Fitting a nanobody to a charged helical surface

A helical face crowded with lysine, arginine and carboxylates poses an awkward chemical problem. Covering a charged group strips away its water, so a binder has to supply polar partners while still reaching the leucines in between. The target here, a four-helix bundle protein from Bacteroidota, presented such a face.

Target sequence: MAKENIVRDKSFKFSVRVVKLYQYLQAQKKEFVLSKQLLRSGTSVGAMVREAEHAETKVDFKHKMGIAQKEINETIYWLELLKETDYLTHEQFESICLDATEIIKLYYLYHKNHQNKHQSKQWLITVNGQ

Starting nanobody, numbered sequentially along the chain: QVQLVESGGGLVQAGGSLRLSCGASGTILSEMYNGWYRQASGKQRELVASIYRSDITVYADSVKGRFTISRDNAKNTVYLQMNSLKPEDTAVYYCKALYPIGFGAESYWGQGTQVTVSS

Folding the sequences together gives this model.
Amino acid sequence: MAKENIVRDKSFKFSVRVVKLYQYLQAQKKEFVLSKQLLRSGTSVGAMVREAEHAETKVDFKHKMGIAQKEINETIYWLELLKETDYLTHEQFESICLDATEIIKLYYLYHKNHQNKHQSKQWLITVNGQ
Amino acid sequence: QVQLVESGGGLVQAGGSLRLSCGASGTILSEMYNGWYRQASGKQRELVASIYRSDITVYADSVKGRFTISRDNAKNTVYLQMNSLKPEDTAVYYCKALYPIGFGAESYWGQGTQVTVSS
């Protein structure tokens, strides 16, 4: 319950940070292409978290989780590319990537707790590492 | 004004243990992302372990099961417990704290502490 609310809140705040970064890249850096890719993938993370809250089966939840992880990996790629092409500083890049990593780790922890009554083995990457 | 001070490094035999400490002044570590990094001679600095404000921890594959990061909020201190040390763990270990601001961050580094593991 409390962790479910934390994941929703953090993923929404992450989406807000992505939108603000998009606005900055367009207005201040005149970057109009990669920033749009970042916006799409980064805001999709929060959308997938919201969809997973209403998953009806373990298989459906696992699929939504997989999609969220793909979107996070894509978002990190766009952030890396923007950093390497001097549109972002290292600290801007690191800060947002840390948020992205936290969201997916919290999401796996929530999923583990949600599925403990059924099965929890296959996708489990413990929050405290392996 | 923010200051991170590492301690606990030294020389230890392979298989031994050390506990690194990172004390902070001028900031509250529980409100930041905290991490331990290391840099071996001639290599790039790498993340060893991190602890998030949510208390989630993340470890490099090379140290999983051997190292544990923790935070004592009352002492404003982050620790790295290093067990089953190997010669390849020899490096300068650095404490880092990062606070997100907007779409960026403020980050701070300690001075580093040497860990040397003899075979």
């Amino acid at each position: 319950m409390a962790k479910e609310n934390i994941v929703r809140d953090k993923s929404f705040k992450f989406s807000v940070r992505v939108v603000k970064l998009y606005q900055y890249l367009q207005a201040q850096k005149k970057e109009f292409v990669l920033s749009k890719q970042l916006l799409r993938s980064g805001t999709s993370v929060g959308a997938m978290v919201r969809e997973a809250e209403h998953a009806e089966t373990k298989v459906d939840f696992k699929h939504k989780m997989g999609i969220a992880q793909k979107e996070i990996n894509e978002t990190i790629y766009w952030l890396e590319l923007l950093k390497e092409t001097d549109y972002l500083t290292h600290e801007q890049f690191e800060s947002i990537c840390l948020d992205a990593t936290e969201i997916i780790k919290l999401y796996y922890l929530y999923h583990k707790n949600h599925q403990n009554k059924h099965q929890s083995k296959q996708w489990l990457i413990t929050v405290n590492g392996q | 004004q923010v200051q991170l001070v590492e301690s606990g490094g030294g020389l230890v035999q392979a298989g031994g243990s050390l506990r690194l400490s990172c004390g902070a002044s001028g900031t509250i570590l529980s409100e930041m992302y905290n991490g331990w990094y290391r840099q071996a001679s001639g290599k790039q600095r790498e993340l060893v372990a991190s602890i998030y404000r949510s208390d989630i921890t993340v470890y490099a594959d090379s140290v999983k099961g051997r190292f544990t990061i923790s935070r004592d909020n009352a002492k404003n201190t982050v620790y790295l417990q290093m067990n089953s040390l190997k010669p390849e763990d020899t490096a300068v270990y650095y404490c880092k704290a990062l606070y997100p601001i907007g779409f960026g961050a403020e980050s701070y580094w300690g001075q580093g502490t040497q860990v040397t593991v003899s075979s």

All structures and effects described here were computed, not measured, with each effect judged from a predicted interface.

In the starting complex, binder Tyr33 in CDR1 and Tyr52, Ser54 and Ile56 in CDR2 lay along the target helix from Leu98 to Leu106. CDR3 reached across toward target Arg17 and Tyr24. Each mutant was compared with the parent sequence, meaning the best design up to that point.

The G102T+G104I+S107N mutant was predicted to bind far worse. In the parent, both binder glycines made backbone hydrogen bonds to target Arg17, Gly104 also bonded to target Ser95, and binder Ser107 bonded to target Glu91. The mutant could not be placed reliably. Branched side chains may have blocked that close backbone approach, though the three replacements were not separated.

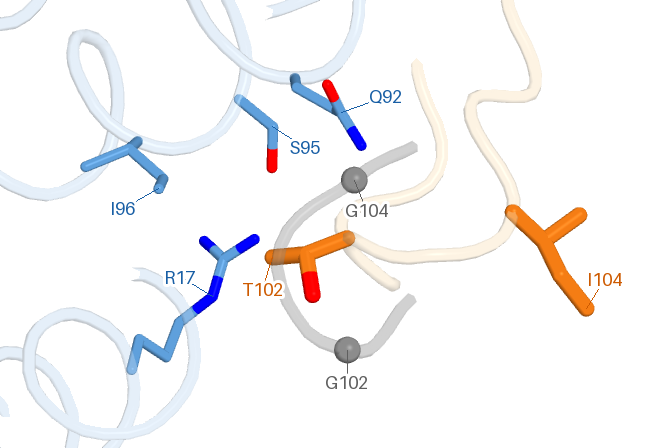
G102T and G104I overlaid on the parent pose near target Arg17 and Ser95, with old side chains gray, new ones orange and target residues blue. These views use one predicted model apiece and draw its polar contacts as dashes; the text goes by what most predictions agree on, which may be fewer bonds.

A105I+S107T was expected to be a weaker binder. Where binder Ala105 had only grazed the surface, isoleucine packed against target Ser95 and made a backbone hydrogen bond to target Glu91. Binder Thr107, however, lost the serine's bond. Despite some gains in CDR2, target Glu94 also lost its hydrogen bond to binder Tyr37 and its salt bridge to binder Lys96, and these losses probably outweighed the new packing.

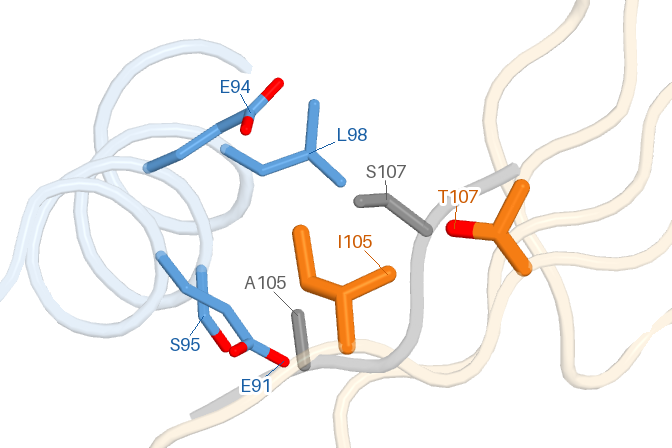
A105I and S107T beside target Glu91, Glu94, Ser95 and Leu98.

With Y52R+P100L, predicted binding was far worse. Binder Tyr52 had rested on target Leu98, Thr101 and Glu102, whereas binder Pro100 hardly met the target. No dependable pose emerged, but a flexible, charged arginine was plausibly a poor substitute for a flat ring against the helix.

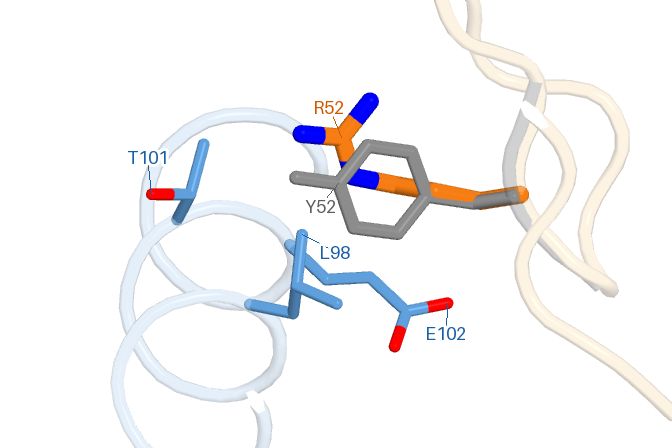
Y52R overlaid on the parent pose, with target Leu98, Thr101 and Glu102.

The S54N+I56Y+S107Y mutant was predicted to bind worse. The binder's two serines had hydrogen-bonded to target Glu102 and Glu91, and its Ile56 had leaned on target Lys105 and Leu106. Every replacement added bulk, which suggested crowding, although the new pose was too uncertain to show it.

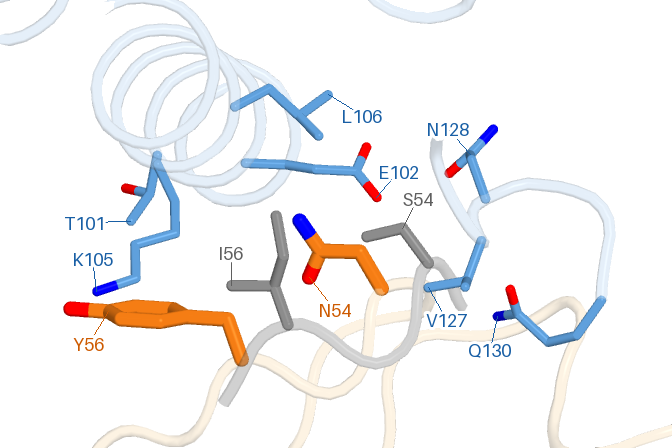
S54N and I56Y near target Glu102, Lys105 and Leu106.

Y33V+I56V+F103E gave what was expected to be a much weaker binder, with no well-defined placement. Besides shortening binder Ile56, it removed two rings. Binder Tyr33 had covered target Leu98 and hydrogen-bonded to target Asp99 and Glu102, while binder Phe103 had nestled among target Lys20, Leu21, Tyr24 and Gln92. Burying a carboxylate against leucine and tyrosine was likely part of the cost.

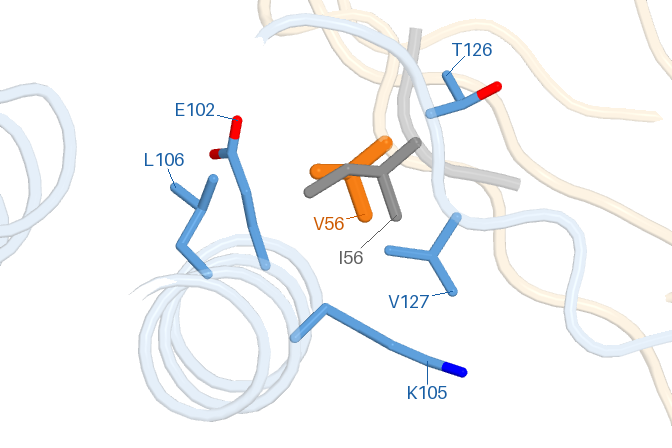
I56V with target Glu102, Lys105 and Leu106.

For T57N+L98N, the prediction was worse binding. Binder Thr57 had little contact to lose, but the binder's Leu98 had packed against target Glu94, Ser95 and Leu98. Asparagine there merely brushed target Glu91 and Ser95. New hydrogen bonds appeared elsewhere, yet apparently did not make up for the missing nonpolar contact.

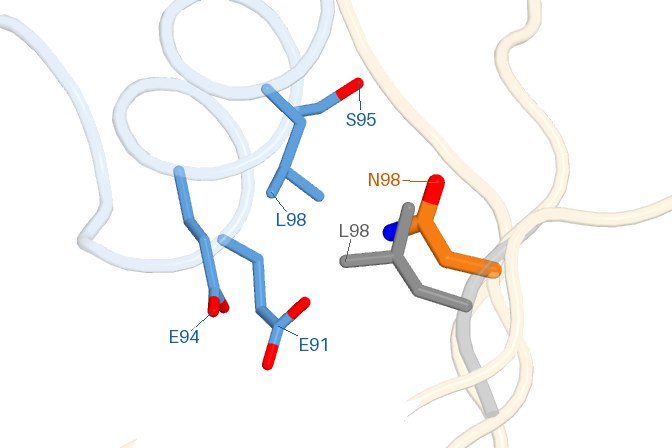
Binder L98N facing target Glu91, Glu94, Ser95 and Leu98.

L98V+A105N was also predicted to bind worse. Valine kept binder position 98 hydrophobic but scarcely reached target Leu98. Binder Asn105 gained packing on target Glu91 and Ser95, while the bonds from binder Gly104 to target Arg17 and from binder Ser107 to target Glu91 disappeared. Together with the previous mutant, this suggested that leucine's reach mattered as well as its hydrophobicity.

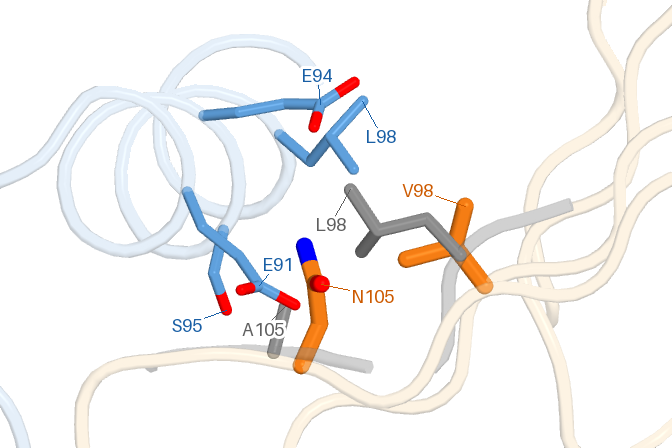
L98V and A105N alongside target Glu91, Glu94, Ser95 and Leu98.

The Y33V+T57S mutant was expected to be a weaker binder, and its pose was unresolved. Valine had neither the ring nor the hydroxyl with which binder Tyr33 had engaged target Leu98, Asp99 and Glu102. Since T57S was a mild change at the margin, the tyrosine was the likelier loss. The starting nanobody remained the parent sequence.

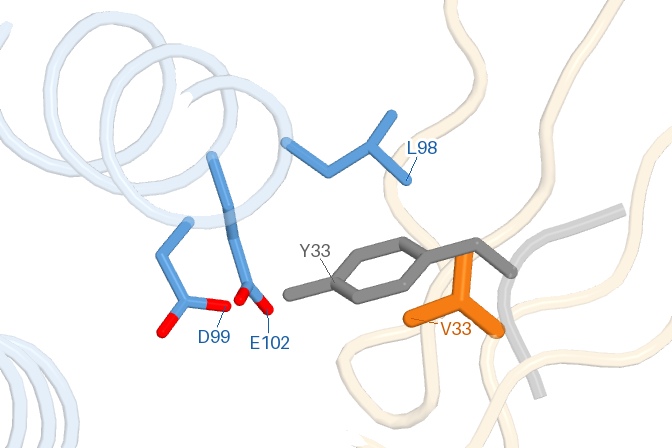
Y33V opposite target Leu98, Asp99 and Glu102.

R53T+F103L was predicted to bind better and became the parent sequence. Binder Arg53 had held a positive charge close to target Lys10, and threonine exchanged that likely repulsion for a hydrogen bond. Binder Leu103 kept the phenylalanine's packing on target Lys20, Leu21 and Tyr24, though not on Gln92, and binder Leu98 lost its packing on target Ser95. Charge relief was an attractive explanation, but neither replacement was tested alone.

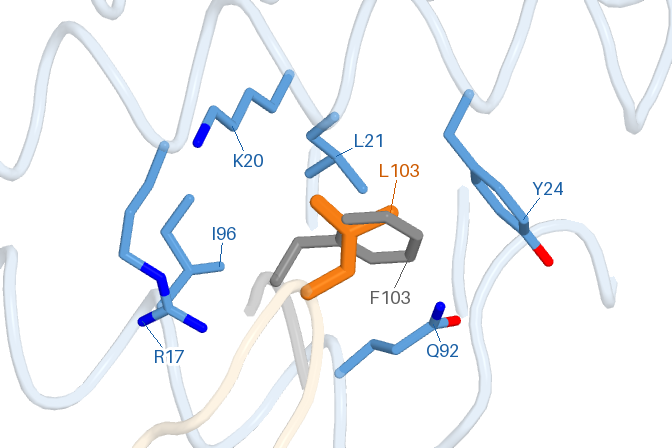
F103L among target Lys20, Leu21, Tyr24 and Gln92.

With D55G+I56V+P100K, the nanobody was expected to be a stronger binder, and all three replacements were carried forward. Binder Lys100 formed a salt bridge with target Asp99 that proline could not offer, although it also came near the positive charge of target Arg17. Binder Val56 preserved the packing on target Lys105 and Leu106, and Gly55 gave up only a glancing contact. The new bridge may have outweighed the losses, which included the bond from binder Tyr37 to target Glu94.

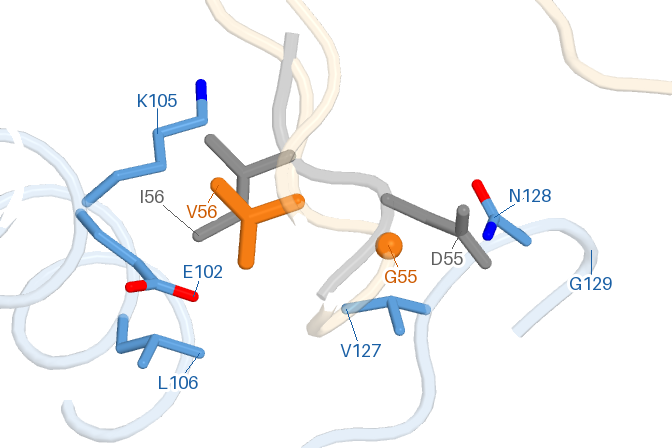
D55G and I56V near target Glu102, Lys105, Leu106 and Asn128.

G55F+K100Y+A105R was predicted to bind far worse than this new parent. Tyrosine at binder position 100 could not keep the salt bridge to target Asp99, and large side chains arrived at two binder positions that had made little or no contact. Without a trustworthy pose, lost charge pairing could not be distinguished from crowding.

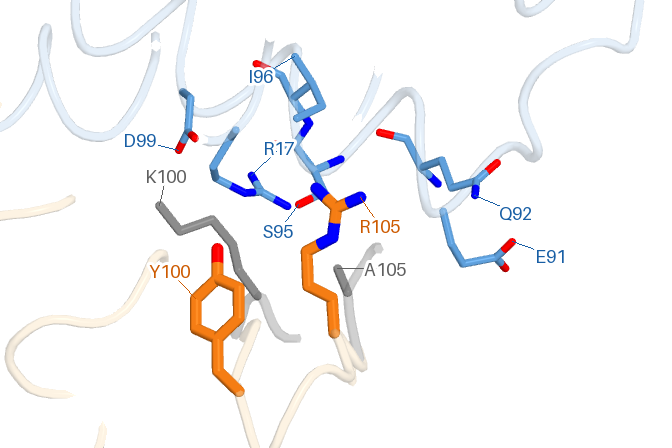
K100Y and A105R overlaid on the parent pose, with target Arg17, Glu91, Ser95 and Asp99.

The S54G+G102F mutant was expected to be a much weaker binder. Binder Phe102 kept the backbone bond to target Arg17 and even added packing on target Lys20, while binder Gly54 lost the serine's hydrogen bond to target Glu102. That loss may have mattered, as may strain from replacing a loop glycine, but the contacts alone did not explain so large a drop.

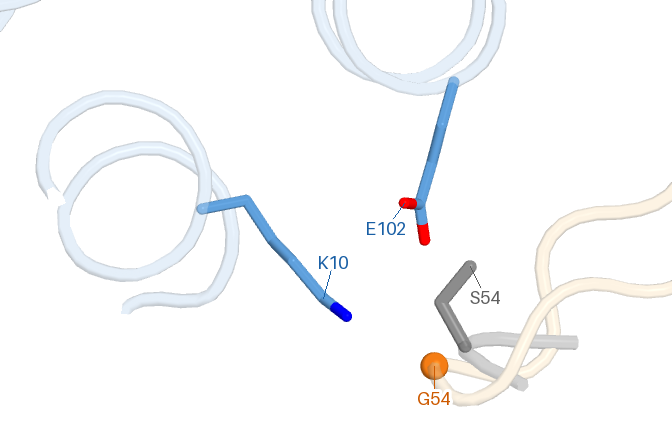
S54G with target Lys10 and Glu102.

Predicted binding for I51N+K100D was far worse, and the complex had no reliable arrangement. Aspartate put a negative charge where binder Lys100 had paired with target Asp99, and any attraction to nearby target Arg17 did not rescue the mutant. Binder Ile51 had no stable target contact, but this residue usually faces a nanobody's core, so asparagine may also have unsettled CDR2.

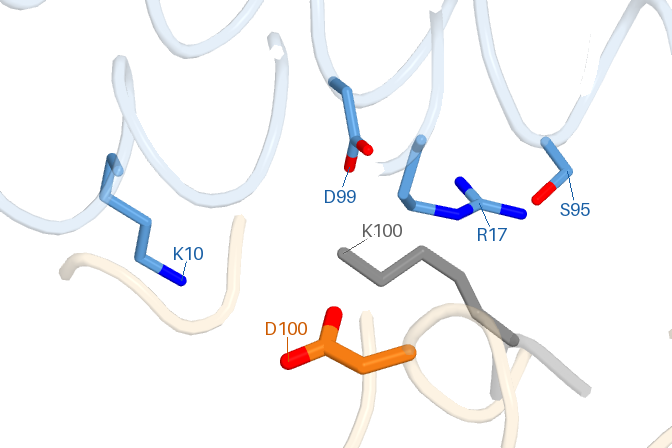
K100D overlaid on the parent pose near target Arg17 and Asp99.

V58N+Y99K+S107T was predicted to bind better and was kept as the parent sequence. Binder Val58 had only skimmed target Thr101, whereas asparagine both hydrogen-bonded to and packed against target Lys105. Nearby, binder Ser54 gained a backbone bond to target Glu102 and packing on target Leu106. Binder position 99 made no lasting contact before or after, and Thr107 just grazed target Glu94, so a closer CDR2 fit seemed the likeliest source of the gain.

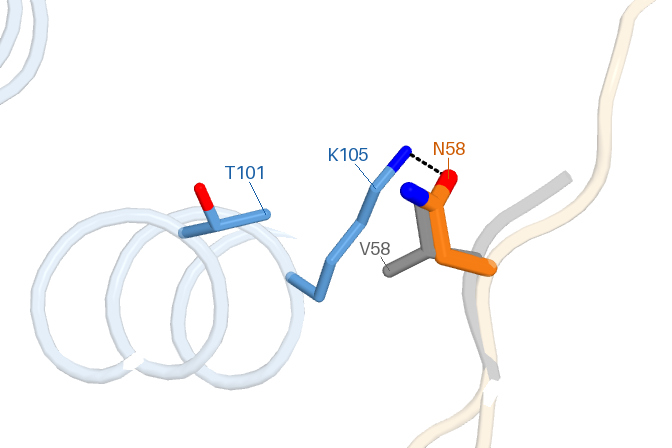
V58N beside target Thr101 and Lys105.

Y33I+Y52R+L103S was expected to be a far weaker binder and was not kept. Both binder tyrosines had packed on target Leu98, and binder Leu103 had covered the patch around target Leu21 and Tyr24. The mutant could not be positioned with confidence, plausibly because packing on both helices had been removed at once.

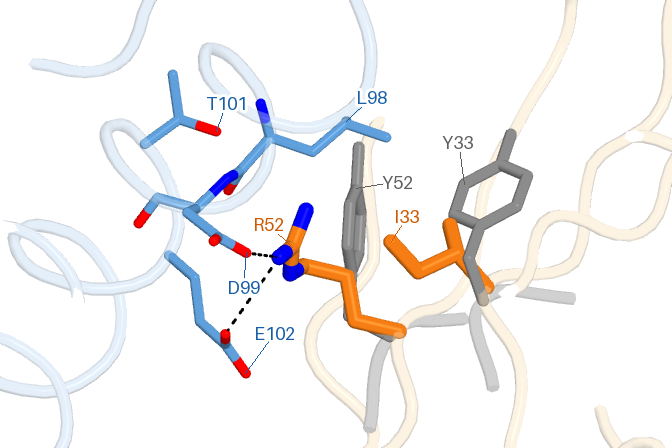
Y33I and Y52R with target Leu98, Asp99, Thr101 and Glu102.

The best design overall carried R53T+D55G+I56V+V58N+Y99K+P100K+F103L+S107T. It was predicted to bind far better than the starting nanobody, and its interface was modelled with confidence.

Final sequence: QVQLVESGGGLVQAGGSLRLSCGASGTILSEMYNGWYRQASGKQRELVASIYTSGVTNYADSVKGRFTISRDNAKNTVYLQMNSLKPEDTAVYYCKALKKIGLGAETYWGQGTQVTVSS

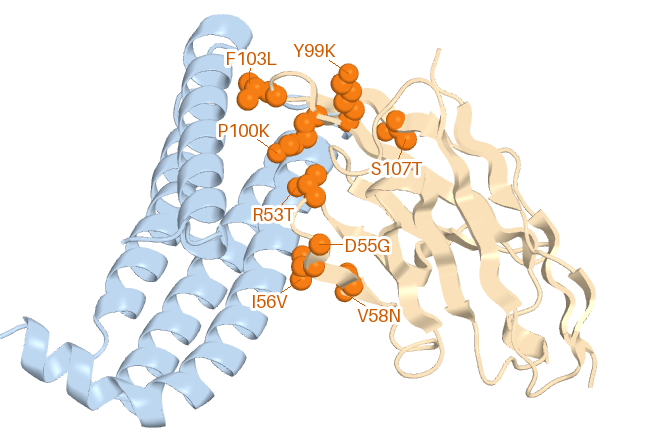
The whole final complex, with the target pale blue, the binder pale orange and side chains that differ from the start as orange spheres.

Because replacements always came in groups, the preferences at single positions remained inferences. For packing, the predictions favored tyrosines at binder positions 33 and 52 and leucine at 98, all gathered around target Leu98. They accepted valine or isoleucine at binder position 56 against target Lys105 and Leu106, and leucine or phenylalanine at binder position 103 against target Lys20, Leu21 and Tyr24.

Around that packing, they favored polar partners matched to each local charge: binder Thr53 for target Lys10, binder Ser54 for target Glu102, binder Asn58 for target Lys105, and binder Lys100 for target Asp99. Binder Lys96, never varied, paired with target Glu94, and glycines at binder positions 102 and 104 offered backbone bonds to target Arg17 and Ser95. In the binder, the predictions argued against removing the two tyrosine rings, shortening Leu98, making position 103 polar, enlarging those glycines, or placing a positive charge at 53 or a negative one at 100.